Engineer: The target is a nuclear transport factor 2 family protein from Actinomycetospora: MSTTVTEHPNVTALLEAFAALGEGDVGPSEALMTEDFVVVNHDNGAGDRHLVEGRDAFLGFLAGWAEFFEGTWAQRPLGIFGDDDHLVMLVHETGRRGDAVFDNRAVYVIEVRDGRWIRMDTYDRDREANAAFWDQVGVSGPPR

The starting binder is a nanobody, numbered sequentially along its chain: EVQLVESGGGLVQAGGSLRLSCVASGIITDTKVLAWYRQPPGNERDWVATIYGTHPYYADSVKGRFTVSRDNAKNTLYLQMNSLEPEDTATYYCWDFRDQIWGQGTLVTVSS

The two are predicted to dock like this:
Amino acid sequence: MSTTVTEHPNVTALLEAFAALGEGDVGPSEALMTEDFVVVNHDNGAGDRHLVEGRDAFLGFLAGWAEFFEGTWAQRPLGIFGDDDHLVMLVHETGRRGDAVFDNRAVYVIEVRDGRWIRMDTYDRDREANAAFWDQVGVSGPPR
Amino acid sequence: EVQLVESGGGLVQAGGSLRLSCVASGIITDTKVLAWYRQPPGNERDWVATIYGTHPYYADSVKGRFTVSRDNAKNTLYLQMNSLEPEDTATYYCWDFRDQIWGQGTLVTVSS
Repeated sequence: MSTTVTEHPNVTALLEAFAALGEGDVGPSEALMTEDFVVVNHDNGAGDRHLVEGRDAFLGFLAGWAEFFEGTWAQRPLGIFGDDDHLVMLVHETGRRGDAVFDNRAVYVIEVRDGRWIRMDTYDRDREANAAFWDQVGVSGPPR
Repeated sequence: EVQLVESGGGLVQAGGSLRLSCVASGIITDTKVLAWYRQPPGNERDWVATIYGTHPYYADSVKGRFTVSRDNAKNTLYLQMNSLEPEDTATYYCWDFRDQIWGQGTLVTVSS
């Protein structure tokens, strides 16, 4: 008999999806998102929230985000917690654009229905540093 | 620095087709992410399609009717618009995600 504590299936699915995404494979994440999936990036030092409506819109955004950081974007999960309805992920995010370095801690909150993601809200810790980064690279705020 | 110039807009009857072009001043590579947006009269700018390499992404309202593609040799992004509806009337913009640059736009009017 195993003495290992079994993680909630939603946590396992997120772990596997994020690992695949880190290797450039969006397939597991895409399969978990509902078609009308919504992402809200809350104020990260640049003002207004950024809303992305739809799974395909978000997948296009992720491709653009990767290109913006010239292939150096990386996310390291620091902790994942969840149940039937919610997932929370603590994450360390890094990236470079030329000589500029982005280094941020964030919280992702994912709403889940029947094992699928319907909404994700992201919250940055290092808002002043992020604002300085956007200024350094010559954009008025996070690329959208 | 990248500049984007759209062309191909015009007046077309509902059910018709139109092909938009966006010529970039810089080199377009397989890793470049380009997109089309549109702004209907009196409304906000809406996302239409994004292309990364040969991987297209589409808004629900245009799936099956519009096709985004690119020709790297010509530094050109295309939007093939079929089965046009009056609701497709808008100024269409090309978008370079990396450099956060818009083109000047090209007007598409779909008449019933």

Where does it sit?

Analyst: Mainly on the target's helical stretch from Asp56 to Phe68, with CDR3 reaching the target's Arg97 and C-terminal tail. All structures and outcomes here are computed, with no experimental check.

Engineer: If we introduce Y57F and R98Q, should we expect improvement?

Analyst: No, expect a decline. In CDR2, Tyr57 lies against the target's Asp56, Leu59 and Gly60, while CDR3's Arg98 pairs with target Glu70. The variant docks differently, with Phe57 near target Phe81 and Gln98 against target Val107. Losing the hydroxyl or the charge may unsettle the original pose.

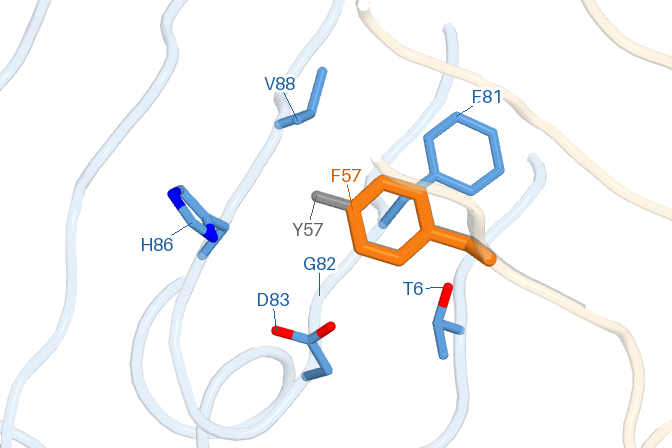
Y57F with the designs superimposed near target Phe81, Asp83 and Val88, showing the old side chain in gray, the new in orange and the target in blue. In every panel, a dashed line is a polar contact in that particular model; the text follows the consensus of the predictions, so the two can differ.

Engineer: How do Y58P and R98F affect recognition?

Analyst: Predicted recognition suffers badly, and no reliable pose emerges. CDR2's Tyr58 only grazes target Asp56, but proline could distort the backbone. Phenylalanine also cannot replace Arg98's salt bridge.

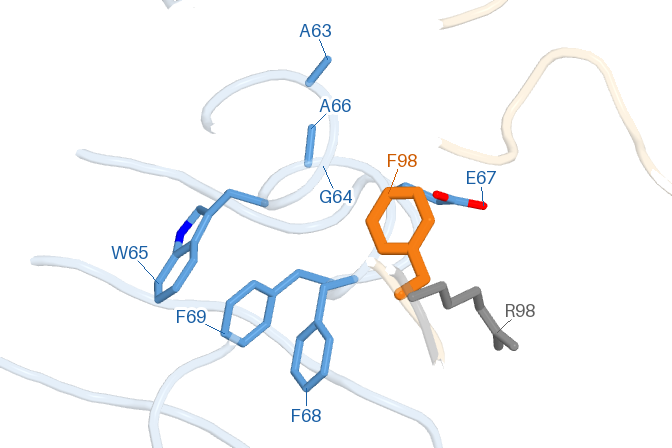
R98F overlaid on the earlier pose, near target Ala63, Glu67 and Phe68.

Engineer: Suppose we make W95F and F97Y. What happens to binding?

Analyst: Predicted binding increases, making this the current lead. In CDR3, Trp95 merely brushes target Arg144, whereas Phe95 rests on target Pro143. Binder residue 97 keeps the target's Gly64 and Pro143, trading Phe61, Trp65, Phe68 and Arg144 for Glu67 and Pro142. Binder Tyr37 and Tyr58 gain hydrogen bonds, although Val33 loses one and Arg98 loses its Glu70 bridge. The smaller ring at 95 may let the tail settle closer.

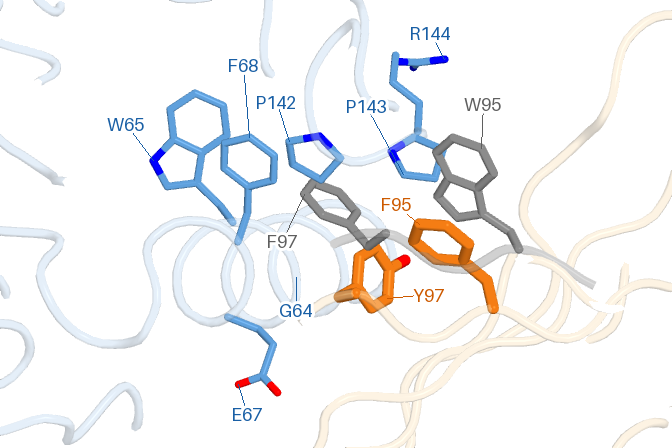
W95F and F97Y beside target Gly64, Glu67, Pro142 and Pro143.

Engineer: Is V33A with Q100E worth synthesizing for tighter binding?

Analyst: Likely so: it is predicted to improve and becomes the current lead. In CDR1, Ala33 keeps target Glu67 but lets go of Ala63, and neighbouring Lys32 gains a backbone hydrogen bond to Glu67. CDR3's Glu100 touches target Phe68, as glutamine does. Perhaps alanine lets CDR1 approach the helix, though either mutation could be responsible.

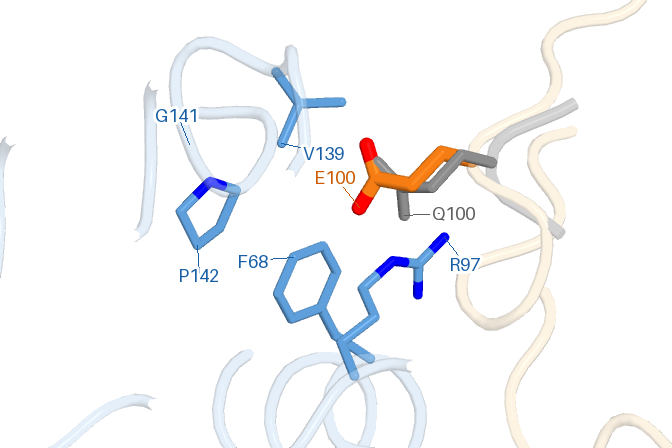
Q100E near target Phe68, Arg97 and Val139.

Engineer: Should we expect a gain from Y52F and F95W?

Analyst: No, expect a steep decline. CDR2's residue 52 still meets target Ala63, residue 95 still meets target Pro143, and binder Lys63 even gains a salt bridge to target Glu35. The contacts don't explain this loss.

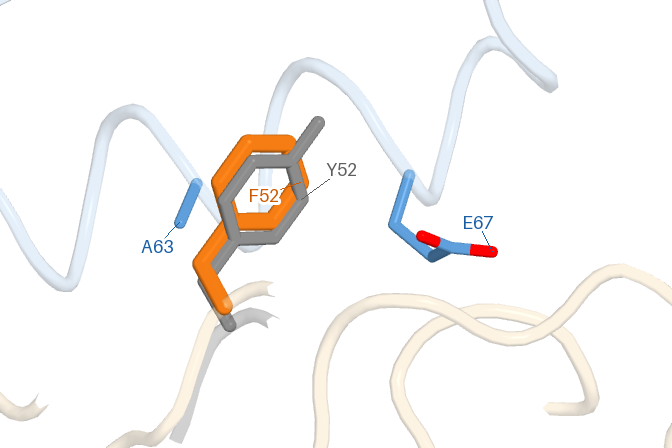
Y52F beside target Ala63 and Glu67.

Engineer: What do T50S and E100S do to recognition?

Analyst: Recognition is predicted to suffer greatly. CDR2's Thr50 covers target Gly60, while serine makes no lasting contact. Ser100 only skims the Phe68 that glutamate leans on. Both shorter side chains probably leave gaps, which a new hydrogen bond from binder Tyr37 to target Arg144 does not offset.

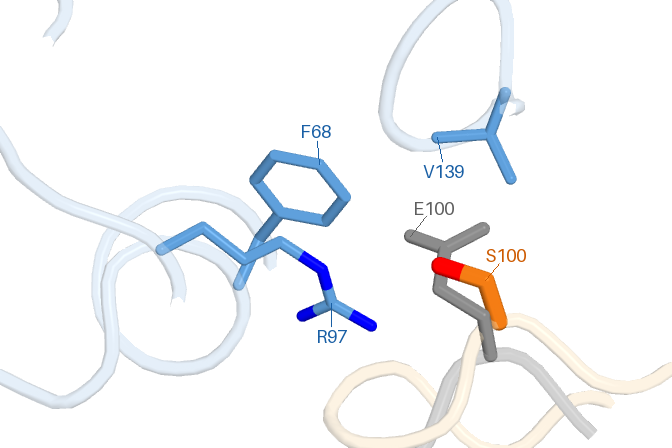
E100S near target Phe68, Arg97 and Val139.

Engineer: And binding with Y57K and E100R?

Analyst: Computed binding drops sharply, with no dependable placement. Lysine removes the ring lying across target Leu59 and Gly60. Arg100 puts a positive charge near the target's Arg97, which might repel it.

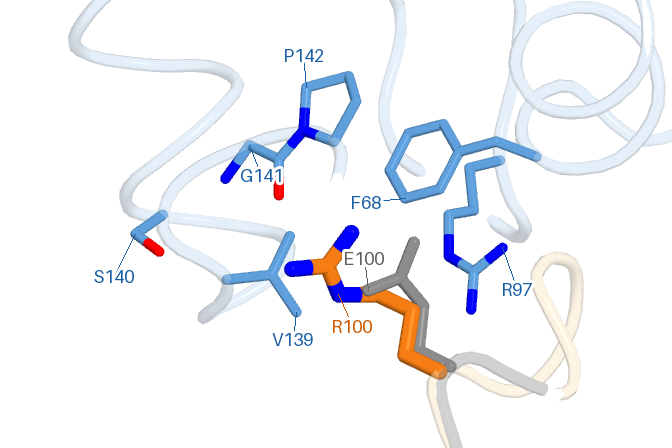
E100R overlaid on the earlier pose, near target Phe68, Arg97 and Val139.

Engineer: Is Y97V with E100D worth making?

Analyst: No, it is predicted to bind far worse and finds no convincing pose. Valine probably cannot span the target's Gly64, Glu67 and Pro143 as the ring does. Aspartate keeps the charge but has less reach toward target Phe68.

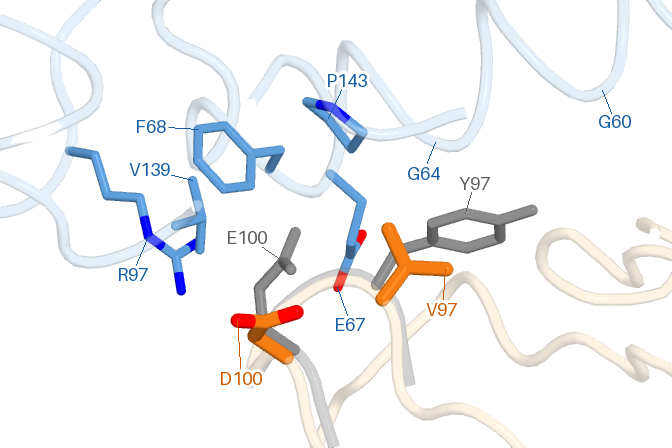
Y97V and E100D near target Gly64, Glu67, Phe68 and Pro143.

Engineer: Would Y97F and D99R improve the binder?

Analyst: Yes, improvement is expected, and this becomes the current lead. Phe97 keeps tyrosine's contacts and adds target Pro142, while binder Ala33 gains a backbone hydrogen bond to target Glu67. The hydroxyl therefore looks dispensable. CDR3's residue 99 hardly touches target Arg97 with either charge, so the contacts suggest no clear role for it.

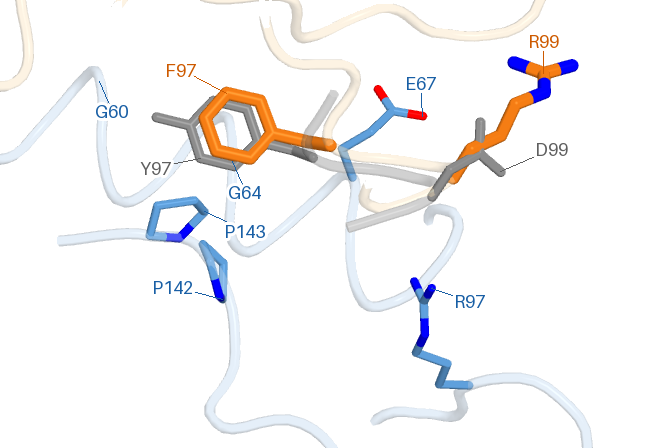
Y97F and D99R near target Gly64, Glu67, Arg97 and Pro143.

Engineer: How does recognition respond to T31R and E100M?

Analyst: It looks essentially the same in the prediction, so neither is kept. CDR1's residue 31 touches target Glu67 either way. Met100 retains target Phe68 and adds Val139, Pro142 and Pro143 without net benefit. That suggests a negative charge is not essential at 100.

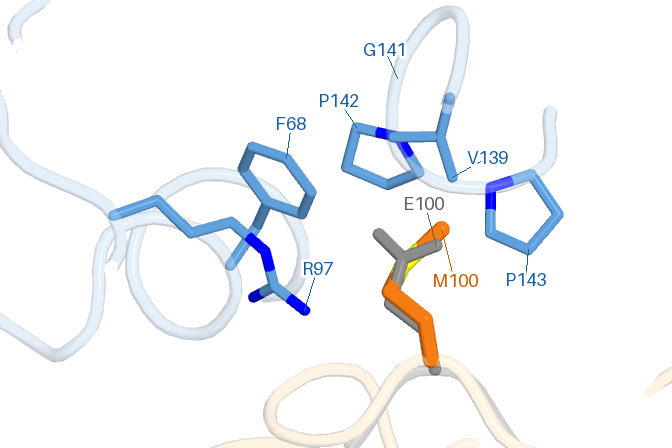
E100M among target Phe68, Val139, Pro142 and Pro143.

Engineer: Say we introduce F97W and R98D. What happens to binding?

Analyst: Predicted binding falls steeply, and the pose becomes uncertain. Tryptophan may be too large for Phe97's place between helix and tail. In the current lead, Arg98 lies against target Glu67 and Glu70 and forms a salt bridge with Glu67, so aspartate would face like charges.

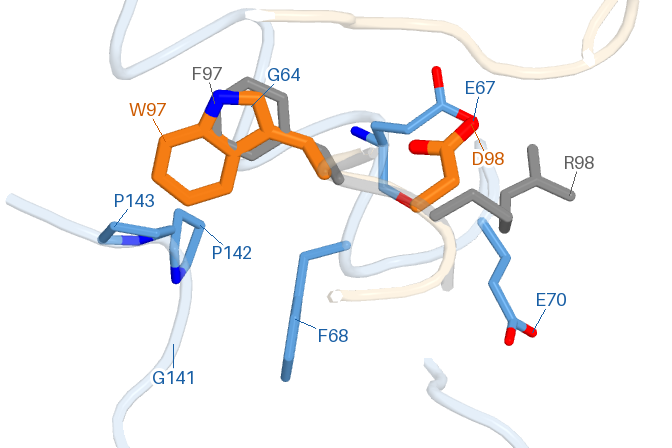
F97W and R98D overlaid on the earlier pose, near target Glu67, Glu70 and Pro143.

Engineer: Does Y58G with R98S merit synthesis?

Analyst: No, expect much weaker binding. Gly58 preserves the backbone hydrogen bond to target Asp56. Ser98 preserves the one to target Arg97 and still touches Glu67, but loses the salt bridge and the Glu70 contact. The missing charge is a plausible cause, though glycine may also loosen CDR2.

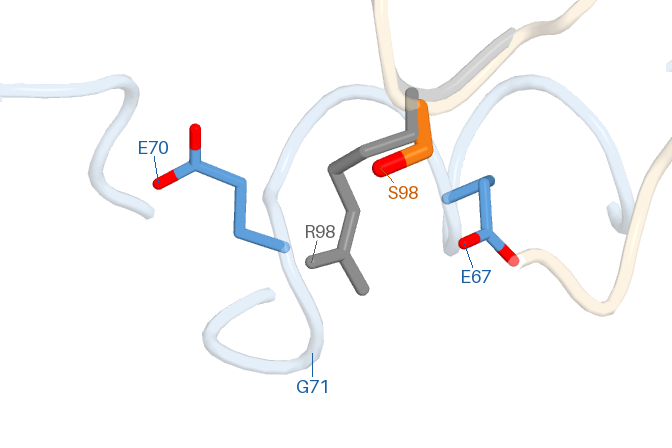
R98S near target Glu67 and Glu70.

Engineer: If we introduce H55R and P56T, should the binder improve?

Analyst: Yes, a gain is predicted, and it becomes the current lead. Neither original CDR2 residue holds a steady contact. Arg55 reaches target Val26 and forms a salt bridge with Glu30, while Thr56 grazes target Asp56. Binder Glu100 also picks up target Gly141. The new charge pair may drive the gain, but replacing proline could help too.

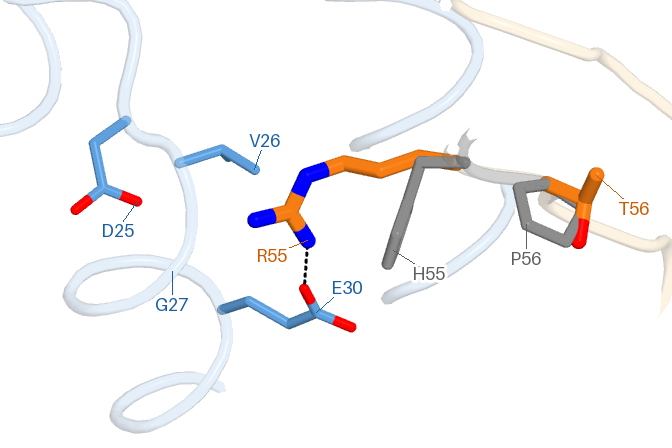
H55R and P56T near target Val26 and Glu30.

Engineer: What is the effect of A33Y and Y52W on recognition?

Analyst: Modelled recognition suffers severely, leaving no trustworthy pose. Ala33 and Tyr52 both sit against target Ala63, and Ala33 also hydrogen-bonds through the backbone to target Glu67. Enlarging both probably crowds the helix.

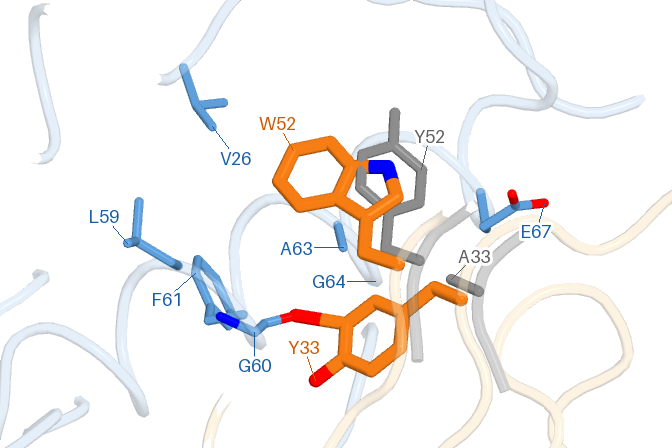
A33Y and Y52W near target Ala63, Gly64 and Glu67.

Engineer: What happens to binding with K32F and R98N?

Analyst: Predicted binding decreases sharply, without a settled pose. Lys32 makes a backbone hydrogen bond to target Glu67, which a bulky ring might disturb. Asparagine cannot supply Arg98's salt bridge. Together they strip two positive charges from beside an acidic patch.

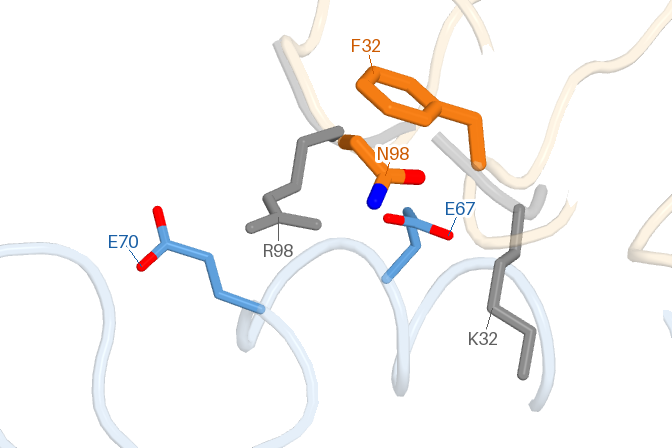
K32F and R98N overlaid on the earlier pose, near target Glu67 and Glu70.

Engineer: Which design comes out best?

Analyst: The one from the H55R and P56T step, predicted to be far better than the start, with a confidently modelled interface. It also carries V33A, W95F, D99R and Q100E, with residue 97 back to phenylalanine: EVQLVESGGGLVQAGGSLRLSCVASGIITDTKALAWYRQPPGNERDWVATIYGTRTYYADSVKGRFTVSRDNAKNTLYLQMNSLEPEDTATYYCFDFRREIWGQGTLVTVSS

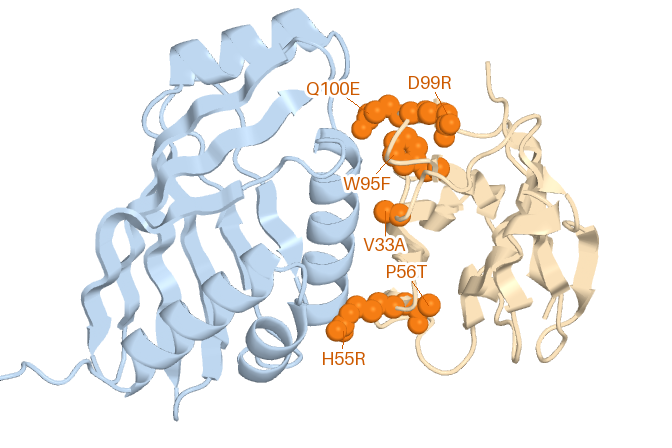
The final complex, with the target pale blue, the binder pale orange and side chains that differ from the start as orange spheres.

Engineer: So what does this target want from a binder?

Analyst: Mutations came in pairs, so single-position lessons are inferences. The predictions favor close packing on the helix: binder Thr50 and Tyr57 over target Gly60, Tyr52 on target Ala63, and a small residue at 33, with CDR1 hydrogen-bonding through the backbone to target Glu67. They favor phenylalanines at binder 95 and 97 against the tail's Pro143, supported by framework Tyr37, and glutamate or methionine at 100 against target Phe68.

They also favor arginines facing acidic patches: binder 55 by target Glu30, and 98 by target Glu67 and Glu70. Every variant replacing Arg98 fares worse. Avoid losing that charge, adding bulk at 33 and 52, tryptophan at 95 or 97, and short or positive side chains at 100.